Variants of an antibody Fv modelled against C7PEQ0

Target, UniProt C7PEQ0: MHNKIYNSFIDRKAKGIKSFAVLIDPDKVNPADIADLAAKCTAAKVDYIFLGGSLVITNHLDECVQQFKTLCDIPVVLFPGSPSQVSRYADALLYLSVISGRNPELLIGQHVLSAPAVKKSGLEVISTGYVLIDGGAPTTVSYISNTTPIPSDKDDIAMCTAMAGEMLGMKVVFMDAGSGARKPITESMISRVASQVSAPIIVGGGIRDAEKAYLNCKAGADIIVVGNAIEKETSLIKEMADAVHAAAPVLK

Starting Fv: VH: EVQLVQSGAEVKKPGASVKVSCKASGYTFTSYYIHWVRQAPGQGLEWIGQIPPSGGSATYRRKFQGRVTMTADTSTSTVYMELSSLRSEDTAVYYCARDWDSSGYFDYWGQGTLVTVSS VL: DVQVTQSPSSLSASVGDRVTITCRSSQSLLHSRGKTYLSWYLHKPGKAPQLLIYEVSNRFSGVPDRFSGSGSGTDFTLTISSLQPEDFATYYCQQYDNLPLTFGQGTKVEIK

Backbone model:
Amino acid sequence: MHNKIYNSFIDRKAKGIKSFAVLIDPDKVNPADIADLAAKCTAAKVDYIFLGGSLVITNHLDECVQQFKTLCDIPVVLFPGSPSQVSRYADALLYLSVISGRNPELLIGQHVLSAPAVKKSGLEVISTGYVLIDGGAPTTVSYISNTTPIPSDKDDIAMCTAMAGEMLGMKVVFMDAGSGARKPITESMISRVASQVSAPIIVGGGIRDAEKAYLNCKAGADIIVVGNAIEKETSLIKEMADAVHAAAPVLK
Amino acid sequence: EVQLVQSGAEVKKPGASVKVSCKASGYTFTSYYIHWVRQAPGQGLEWIGQIPPSGGSATYRRKFQGRVTMTADTSTSTVYMELSSLRSEDTAVYYCARDWDSSGYFDYWGQGTLVTVSS
Amino acid sequence: DVQVTQSPSSLSASVGDRVTITCRSSQSLLHSRGKTYLSWYLHKPGKAPQLLIYEVSNRFSGVPDRFSGSGSGTDFTLTISSLQPEDFATYYCQQYDNLPLTFGQGTKVEIK
Repeated sequence: MHNKIYNSFIDRKAKGIKSFAVLIDPDKVNPADIADLAAKCTAAKVDYIFLGGSLVITNHLDECVQQFKTLCDIPVVLFPGSPSQVSRYADALLYLSVISGRNPELLIGQHVLSAPAVKKSGLEVISTGYVLIDGGAPTTVSYISNTTPIPSDKDDIAMCTAMAGEMLGMKVVFMDAGSGARKPITESMISRVASQVSAPIIVGGGIRDAEKAYLNCKAGADIIVVGNAIEKETSLIKEMADAVHAAAPVLK
Repeated sequence: EVQLVQSGAEVKKPGASVKVSCKASGYTFTSYYIHWVRQAPGQGLEWIGQIPPSGGSATYRRKFQGRVTMTADTSTSTVYMELSSLRSEDTAVYYCARDWDSSGYFDYWGQGTLVTVSS
Repeated sequence: DVQVTQSPSSLSASVGDRVTITCRSSQSLLHSRGKTYLSWYLHKPGKAPQLLIYEVSNRFSGVPDRFSGSGSGTDFTLTISSLQPEDFATYYCQQYDNLPLTFGQGTKVEIK
């Protein structure tokens, strides 16, 4: 019962099984489309639904969580853009610290303010080291966080950042190019980070096709998360899920 | 005094639709979710879905998805549940019920509305 | 879906009797933070259901002390310490830990 979602990350990583997550922004999704989206995710065997975004203006998160939890059996994991955005019906919360930045508010300050509500929610809380990587253009998260992304070619900086996060107690590393990134995180950077941390690695931002999803898995990502490409074309769900699941090692 | 007053009994033919109202009084309407629960003859209670206090996006139990619509009129403090493509197994007493702060349990209930589906 | 199952489906009792009704969920309702989301209702024919107990053991406002709830994990109990004439009804447990919200099949308490 305790840490059910985190243990699923660890168990799948130990077996070399790669996971596909669909990121849904509660501000952008049309509520009328959620039933169809849930059905497509179920048919494609999507491993997780991540709900949230870098900036959530409306208070529709709880409604969205409840709709997905009612319509399918896929775990719903909160990816909060605001410390007040919780729903007790979710399966877990990625409690993000922007460890790539030097903004104390996003390192720990907002967590101090949100901790009572997070504790009251009863949610599984997953300590997550959030590592923002330059995606070729300013992103909502880079502006809102008032942080400079790690340059896309500075693999050692990303590696050391993730290592430090893990040593400080982060259970998961989340490498993100940001919503709307022009280019995804390089396989070289993913591989460098994966060589030095044992924590599950989530990779997102700018992933537009199944081949890149597959290559990120082969580079050492454990969980691939995609939002923007799927918002534009939900038919990609099956194609991307298949590619991620095909990246698992051959048993033997 | 908190009250949820529902519309009167309805008799419908298979394939028709029914719209049941639930008028709230005695409390701040926008602070509470309204749920709908039904009881078929000889059966227990079955949750249908809920509508948030703002009148935002409702959540429906999967078996009713596509056949049920819940709406709210905050100006009259009234919630509506419409069930379409009626079948004989939809014959039931339909209750609205109030839920504080999305707690998930129901402190006050409407009196119930009998919907009979027969040819 | 989380299923909740009540036992017995019916019972006969006299005024003054101690009555115990059980509710079993298909999965644990225990959260890592210790909250457990199980409620009990009383329902008479032709009347609206009435809330008795929430969060396993908390009596709702105006509910007499003879009603008590207990349990944890998958097993829960409603106890009526001294049955009164107005207590002859059908009782339902409800889980509100997971969506969809689900009710037990009901326990009918009848006059012996």

Binder residues carry the prefix HC (heavy chain) or LC (light chain), unprefixed residues belong to the target, and numbering is sequential along each chain. In the starting model, the heavy chain lay mainly along the target helix bearing D62, E63, Q66, Q67, T70 and L71. The light chain met the same helix at Q66 and K69, and also reached the loop residues H2, R88, Y89 and G122.

All structures and outcomes came from computational prediction, and none from experiment. Each mutant was compared with the reference, meaning the best design up to that point.

The first swap, LC R33E, replaced a CDR-L1 arginine that rested against G122. Predicted binding was improved, and this mutant became the reference. The glutamate lay against K119, while elsewhere HC R62 gained contact with C72 and HC Y33 lost a hydrogen bond to D62. An acid probably suited the neighbourhood of K119 and K120 better than a base, although no salt bridge appeared in this model.

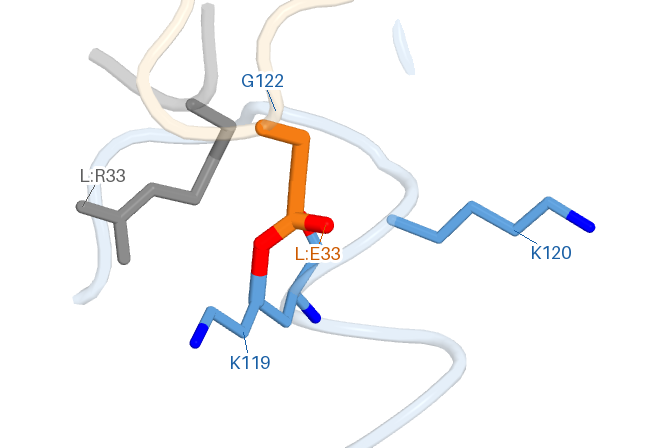
LC R33E beside K119, K120 and G122, with the old side chain in gray, the new one in orange and target residues in blue. Dashes in these pictures mark polar contacts in a single prediction; only those that persist from model to model count as bonds in the text.

HC Q50F/P52H changed two CDR-H2 residues, a glutamine that hydrogen-bonded to Q66 and a proline that grazed E63. The pair ranked worse. Phenylalanine touched Q66 without a hydrogen bond, histidine scarcely reached E63, and HC S102 also lost its bond to Q66. Depriving that amide of polar partners may explain the decline, but the two swaps were not tested separately.

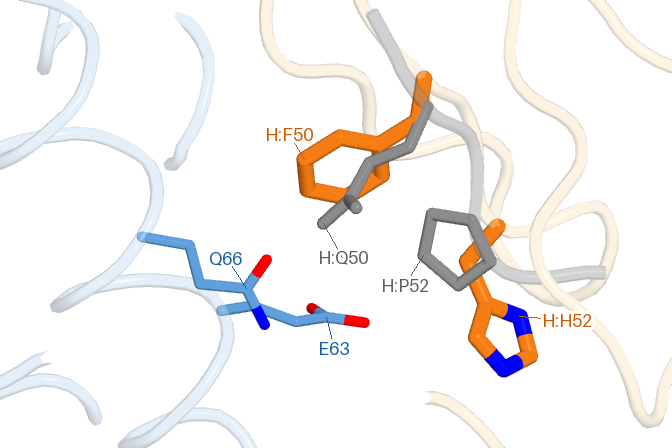
HC Q50F/P52H with target residues E63 and Q66.

HC Q50W/LC L99D replaced the same partner of Q66 together with a CDR-L3 leucine nestled among Q66, K69 and Y89. Predicted binding was greatly reduced. The complex could not be modelled reliably, so no new contacts could be assigned. The bulky indole, the charge introduced at a packing position, or both could have been responsible.

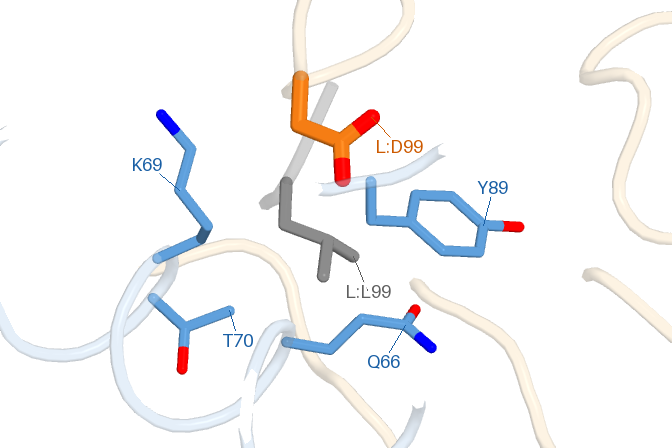
The LC L99D swap with Q66, K69, T70 and Y89.

HC A58L enlarged a CDR-H2 alanine that made only marginal contact with Q67 in the reference. This swap was expected to reduce affinity. Leucine engaged Q67 no more closely, and although HC S57 and HC R62 gained contacts with E63 and L71, respectively, those changes did not explain the loss.

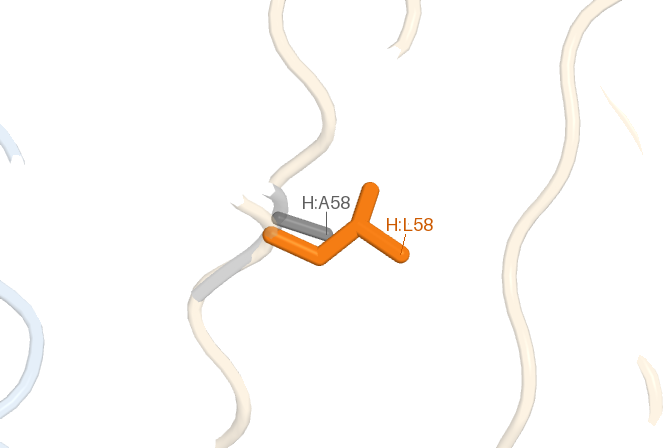
HC A58L, with no target residue near enough to be drawn.

HC Q50Y/P52N again altered the glutamine bonded to Q66 and the proline at the edge of E63. It ranked slightly better, and both swaps were carried forward. Tyrosine packed against Q66 and hydrogen-bonded to it, and asparagine did likewise with E63. HC Y33 and HC S57 also formed hydrogen bonds to E63, while LC H31 lost one to the G122 backbone. Compared with the phenylalanine and tryptophan mutants, this suggested that a ring at HC 50 was best accommodated when it carried a hydroxyl, though the small gain could not be credited to either swap alone.

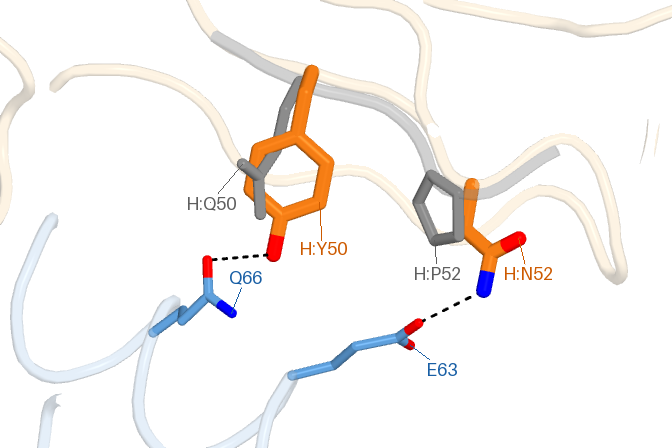
HC Q50Y/P52N with target residues E63 and Q66.

In CDR-H1, HC Y33E replaced the tyrosine that now lay against E63 and hydrogen-bonded to it. The mutant ranked far worse and yielded no dependable binding geometry. The likely cause was the loss of both ring and hydrogen-bond donor, compounded by repulsion between two carboxylates.

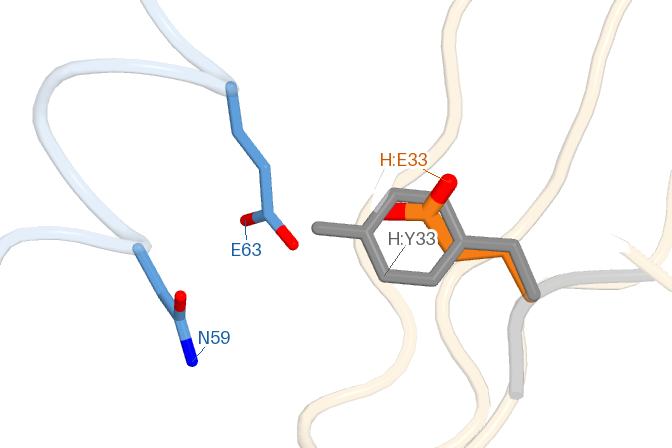
HC Y33E near N59 and E63.

HC A58R put a long, basic side chain in place of the alanine bordering Q67. Predicted binding was essentially unchanged, and the reference was retained. The new residue hydrogen-bonded to Q67 through its backbone, and the light chain picked up contacts with M1 and G122. The arginine side chain itself found no partner on the target, which may be why it added little.

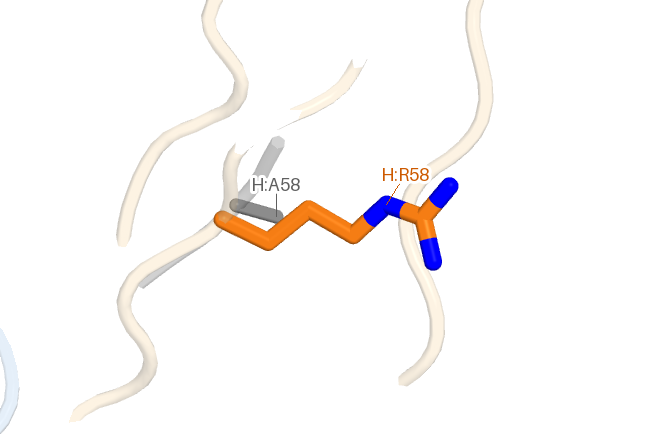
HC A58R, with no target residue within drawing range.

LC D97S removed a CDR-L3 carboxylate that only brushed R88 and Y89. Predicted binding was reduced. Serine remained just as peripheral, but packing was lost between HC Y33 and E63 and between LC E33 and K119, even as LC H31 gained contacts with R88 and G122. The aspartate may have offered longer-range attraction to R88 or helped to shape its loop.

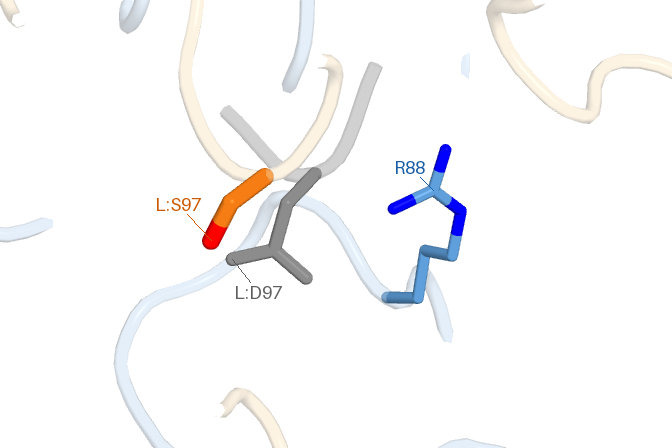
LC D97S next to R88.

HC T59G removed the CDR-H2 side chain that sat against Q67 and T70. A large drop in predicted affinity followed, and the Fv could not be placed with confidence. Glycine presumably gave up the packing against the helix while making the binder backbone more flexible.

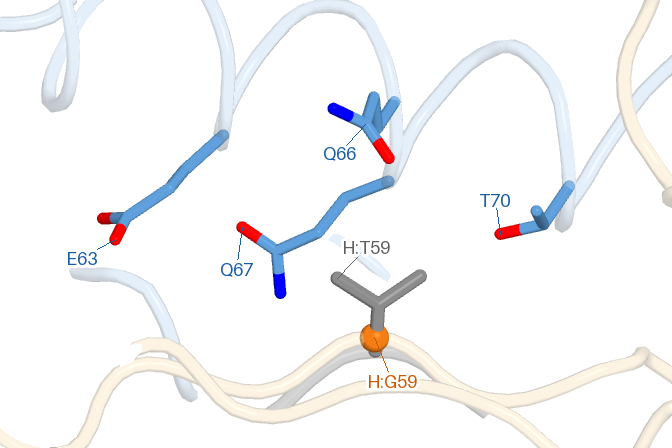
HC T59G facing E63, Q66, Q67 and T70.

HC A58T introduced a small, branched, polar residue where alanine lightly touched Q67. It was expected to enhance affinity and became the new reference. Threonine made a backbone hydrogen bond to Q67, with no contact changes elsewhere. Arginine had made that bond without benefit, so the bond alone was not a sufficient explanation. Beta branching, which alanine, leucine and arginine all lack, may have steadied the local backbone.

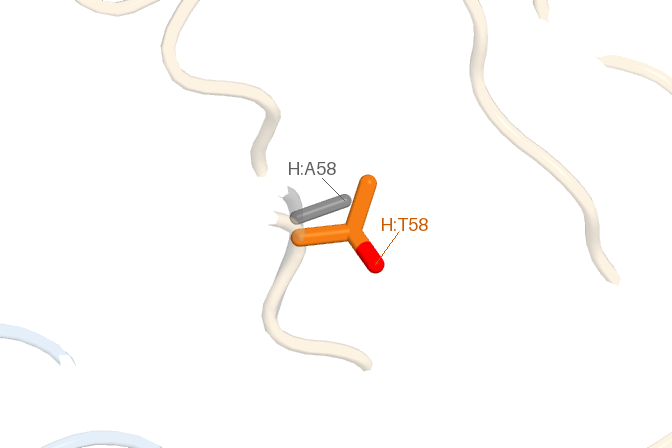
HC A58T, with no target residue close enough to appear.

LC Y37R replaced the CDR-L1 ring that leaned on R88. The result ranked far worse. Arginine still touched R88, but brought a second positive charge close to it, and LC L99 lost contact with K69. Repulsion probably outweighed the gains elsewhere, which included a salt bridge from LC E33 to K119.

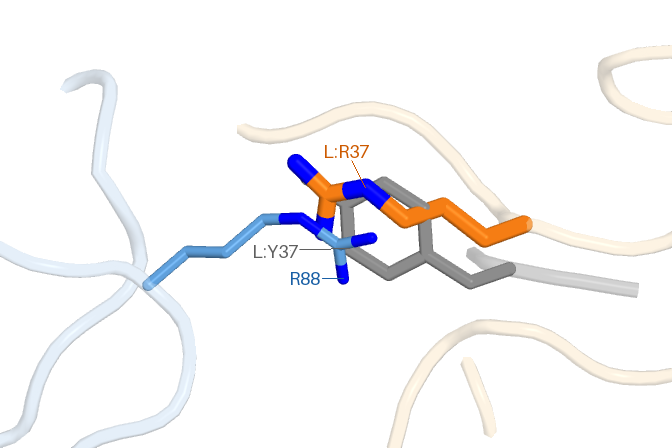
LC Y37R alongside R88.

LC L99K exchanged the leucine lying against Q66, K69 and Y89 for lysine. Predicted binding fell sharply, leaving no trustworthy model of the complex. A charged group next to K69 was probably a poor substitute for nonpolar packing. The earlier mutant containing LC L99D was consistent with intolerance of either charge here, although it also carried a second swap.

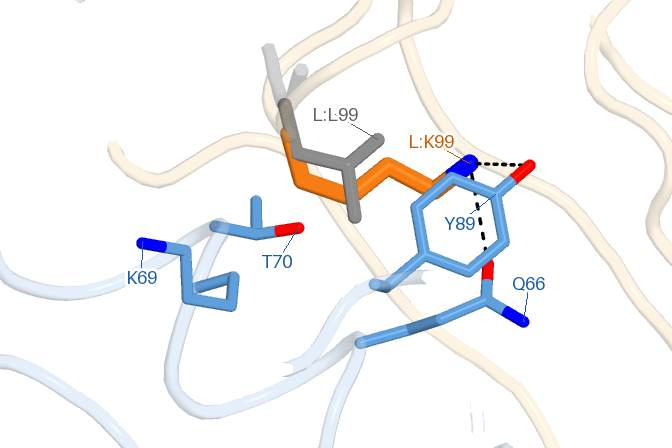
LC L99K among Q66, K69, T70 and Y89.

HC S102V altered a CDR-H3 serine that had initially hydrogen-bonded to Q66 but now only skirted D62 and Q66. It was expected to reduce affinity substantially. Valine made glancing contacts with those residues and Y89, and no established contact was lost, so the contacts left the penalty unexplained. The loop may have needed a small or polar residue at this point.

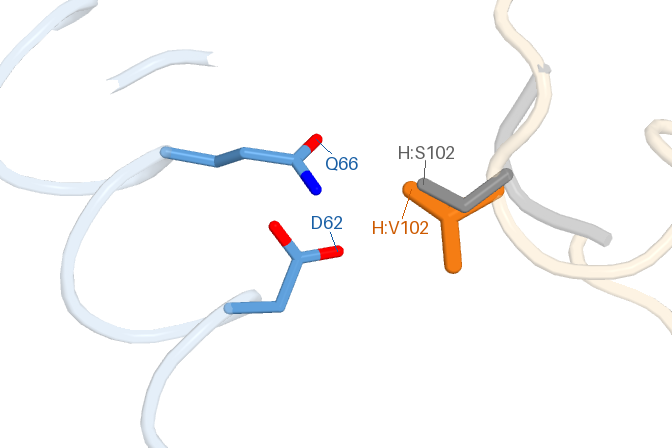
HC S102V near D62 and Q66.

LC E33D/L99M shortened the acid that touched K119 and replaced the leucine contacting Q66, K69 and Y89. This mutant ranked worse. Aspartate lost the K119 contact and only grazed K120, S121 and G122, whereas methionine kept the leucine's partners and added T70. HC R62 also lost its packing against L71 and C72 and a salt bridge to D73. The shorter reach of aspartate was a plausible cause, but a cost from the more flexible methionine could not be excluded.

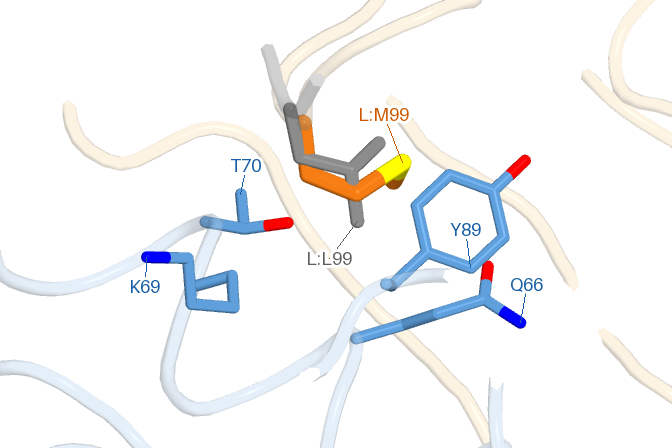
The LC L99M swap with Q66, K69, T70 and Y89.

The best design overall combined HC Q50Y/P52N/A58T with LC R33E. It ranked far better than the starting Fv, and its interface was predicted with moderate confidence.

Final Fv: VH: EVQLVQSGAEVKKPGASVKVSCKASGYTFTSYYIHWVRQAPGQGLEWIGYINPSGGSTTYRRKFQGRVTMTADTSTSTVYMELSSLRSEDTAVYYCARDWDSSGYFDYWGQGTLVTVSS VL: DVQVTQSPSSLSASVGDRVTITCRSSQSLLHSEGKTYLSWYLHKPGKAPQLLIYEVSNRFSGVPDRFSGSGSGTDFTLTISSLQPEDFATYYCQQYDNLPLTFGQGTKVEIK

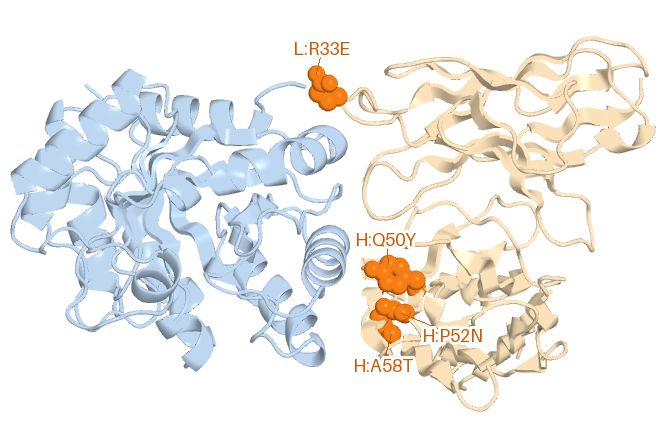
The final complex, with the target in pale blue, the binder in pale orange and the side chains that differ from the start as orange spheres.

Taken together, the predictions favored hydrogen-bonding side chains facing E63 and Q66, supplied by HC Y33, Y50, N52 and S57. Further along the helix, they favored threonine at HC 58 and HC 59, the first bonding to Q67 through its backbone and the second packing against Q67 and T70, while HC R62 reached L71, C72 and D73. On the light chain, they favored leucine at LC 99, tyrosine at LC 37 against R88, aspartate at LC 97 nearby, and glutamate at LC 33 beside K119. The features to avoid were positive charge facing K69, R88 or K119, an acid facing E63, glycine at HC 59, leucine at HC 58 and valine at HC 102. Rings lacking a hydroxyl at HC 50 also appeared unfavorable, though that evidence came only from paired swaps.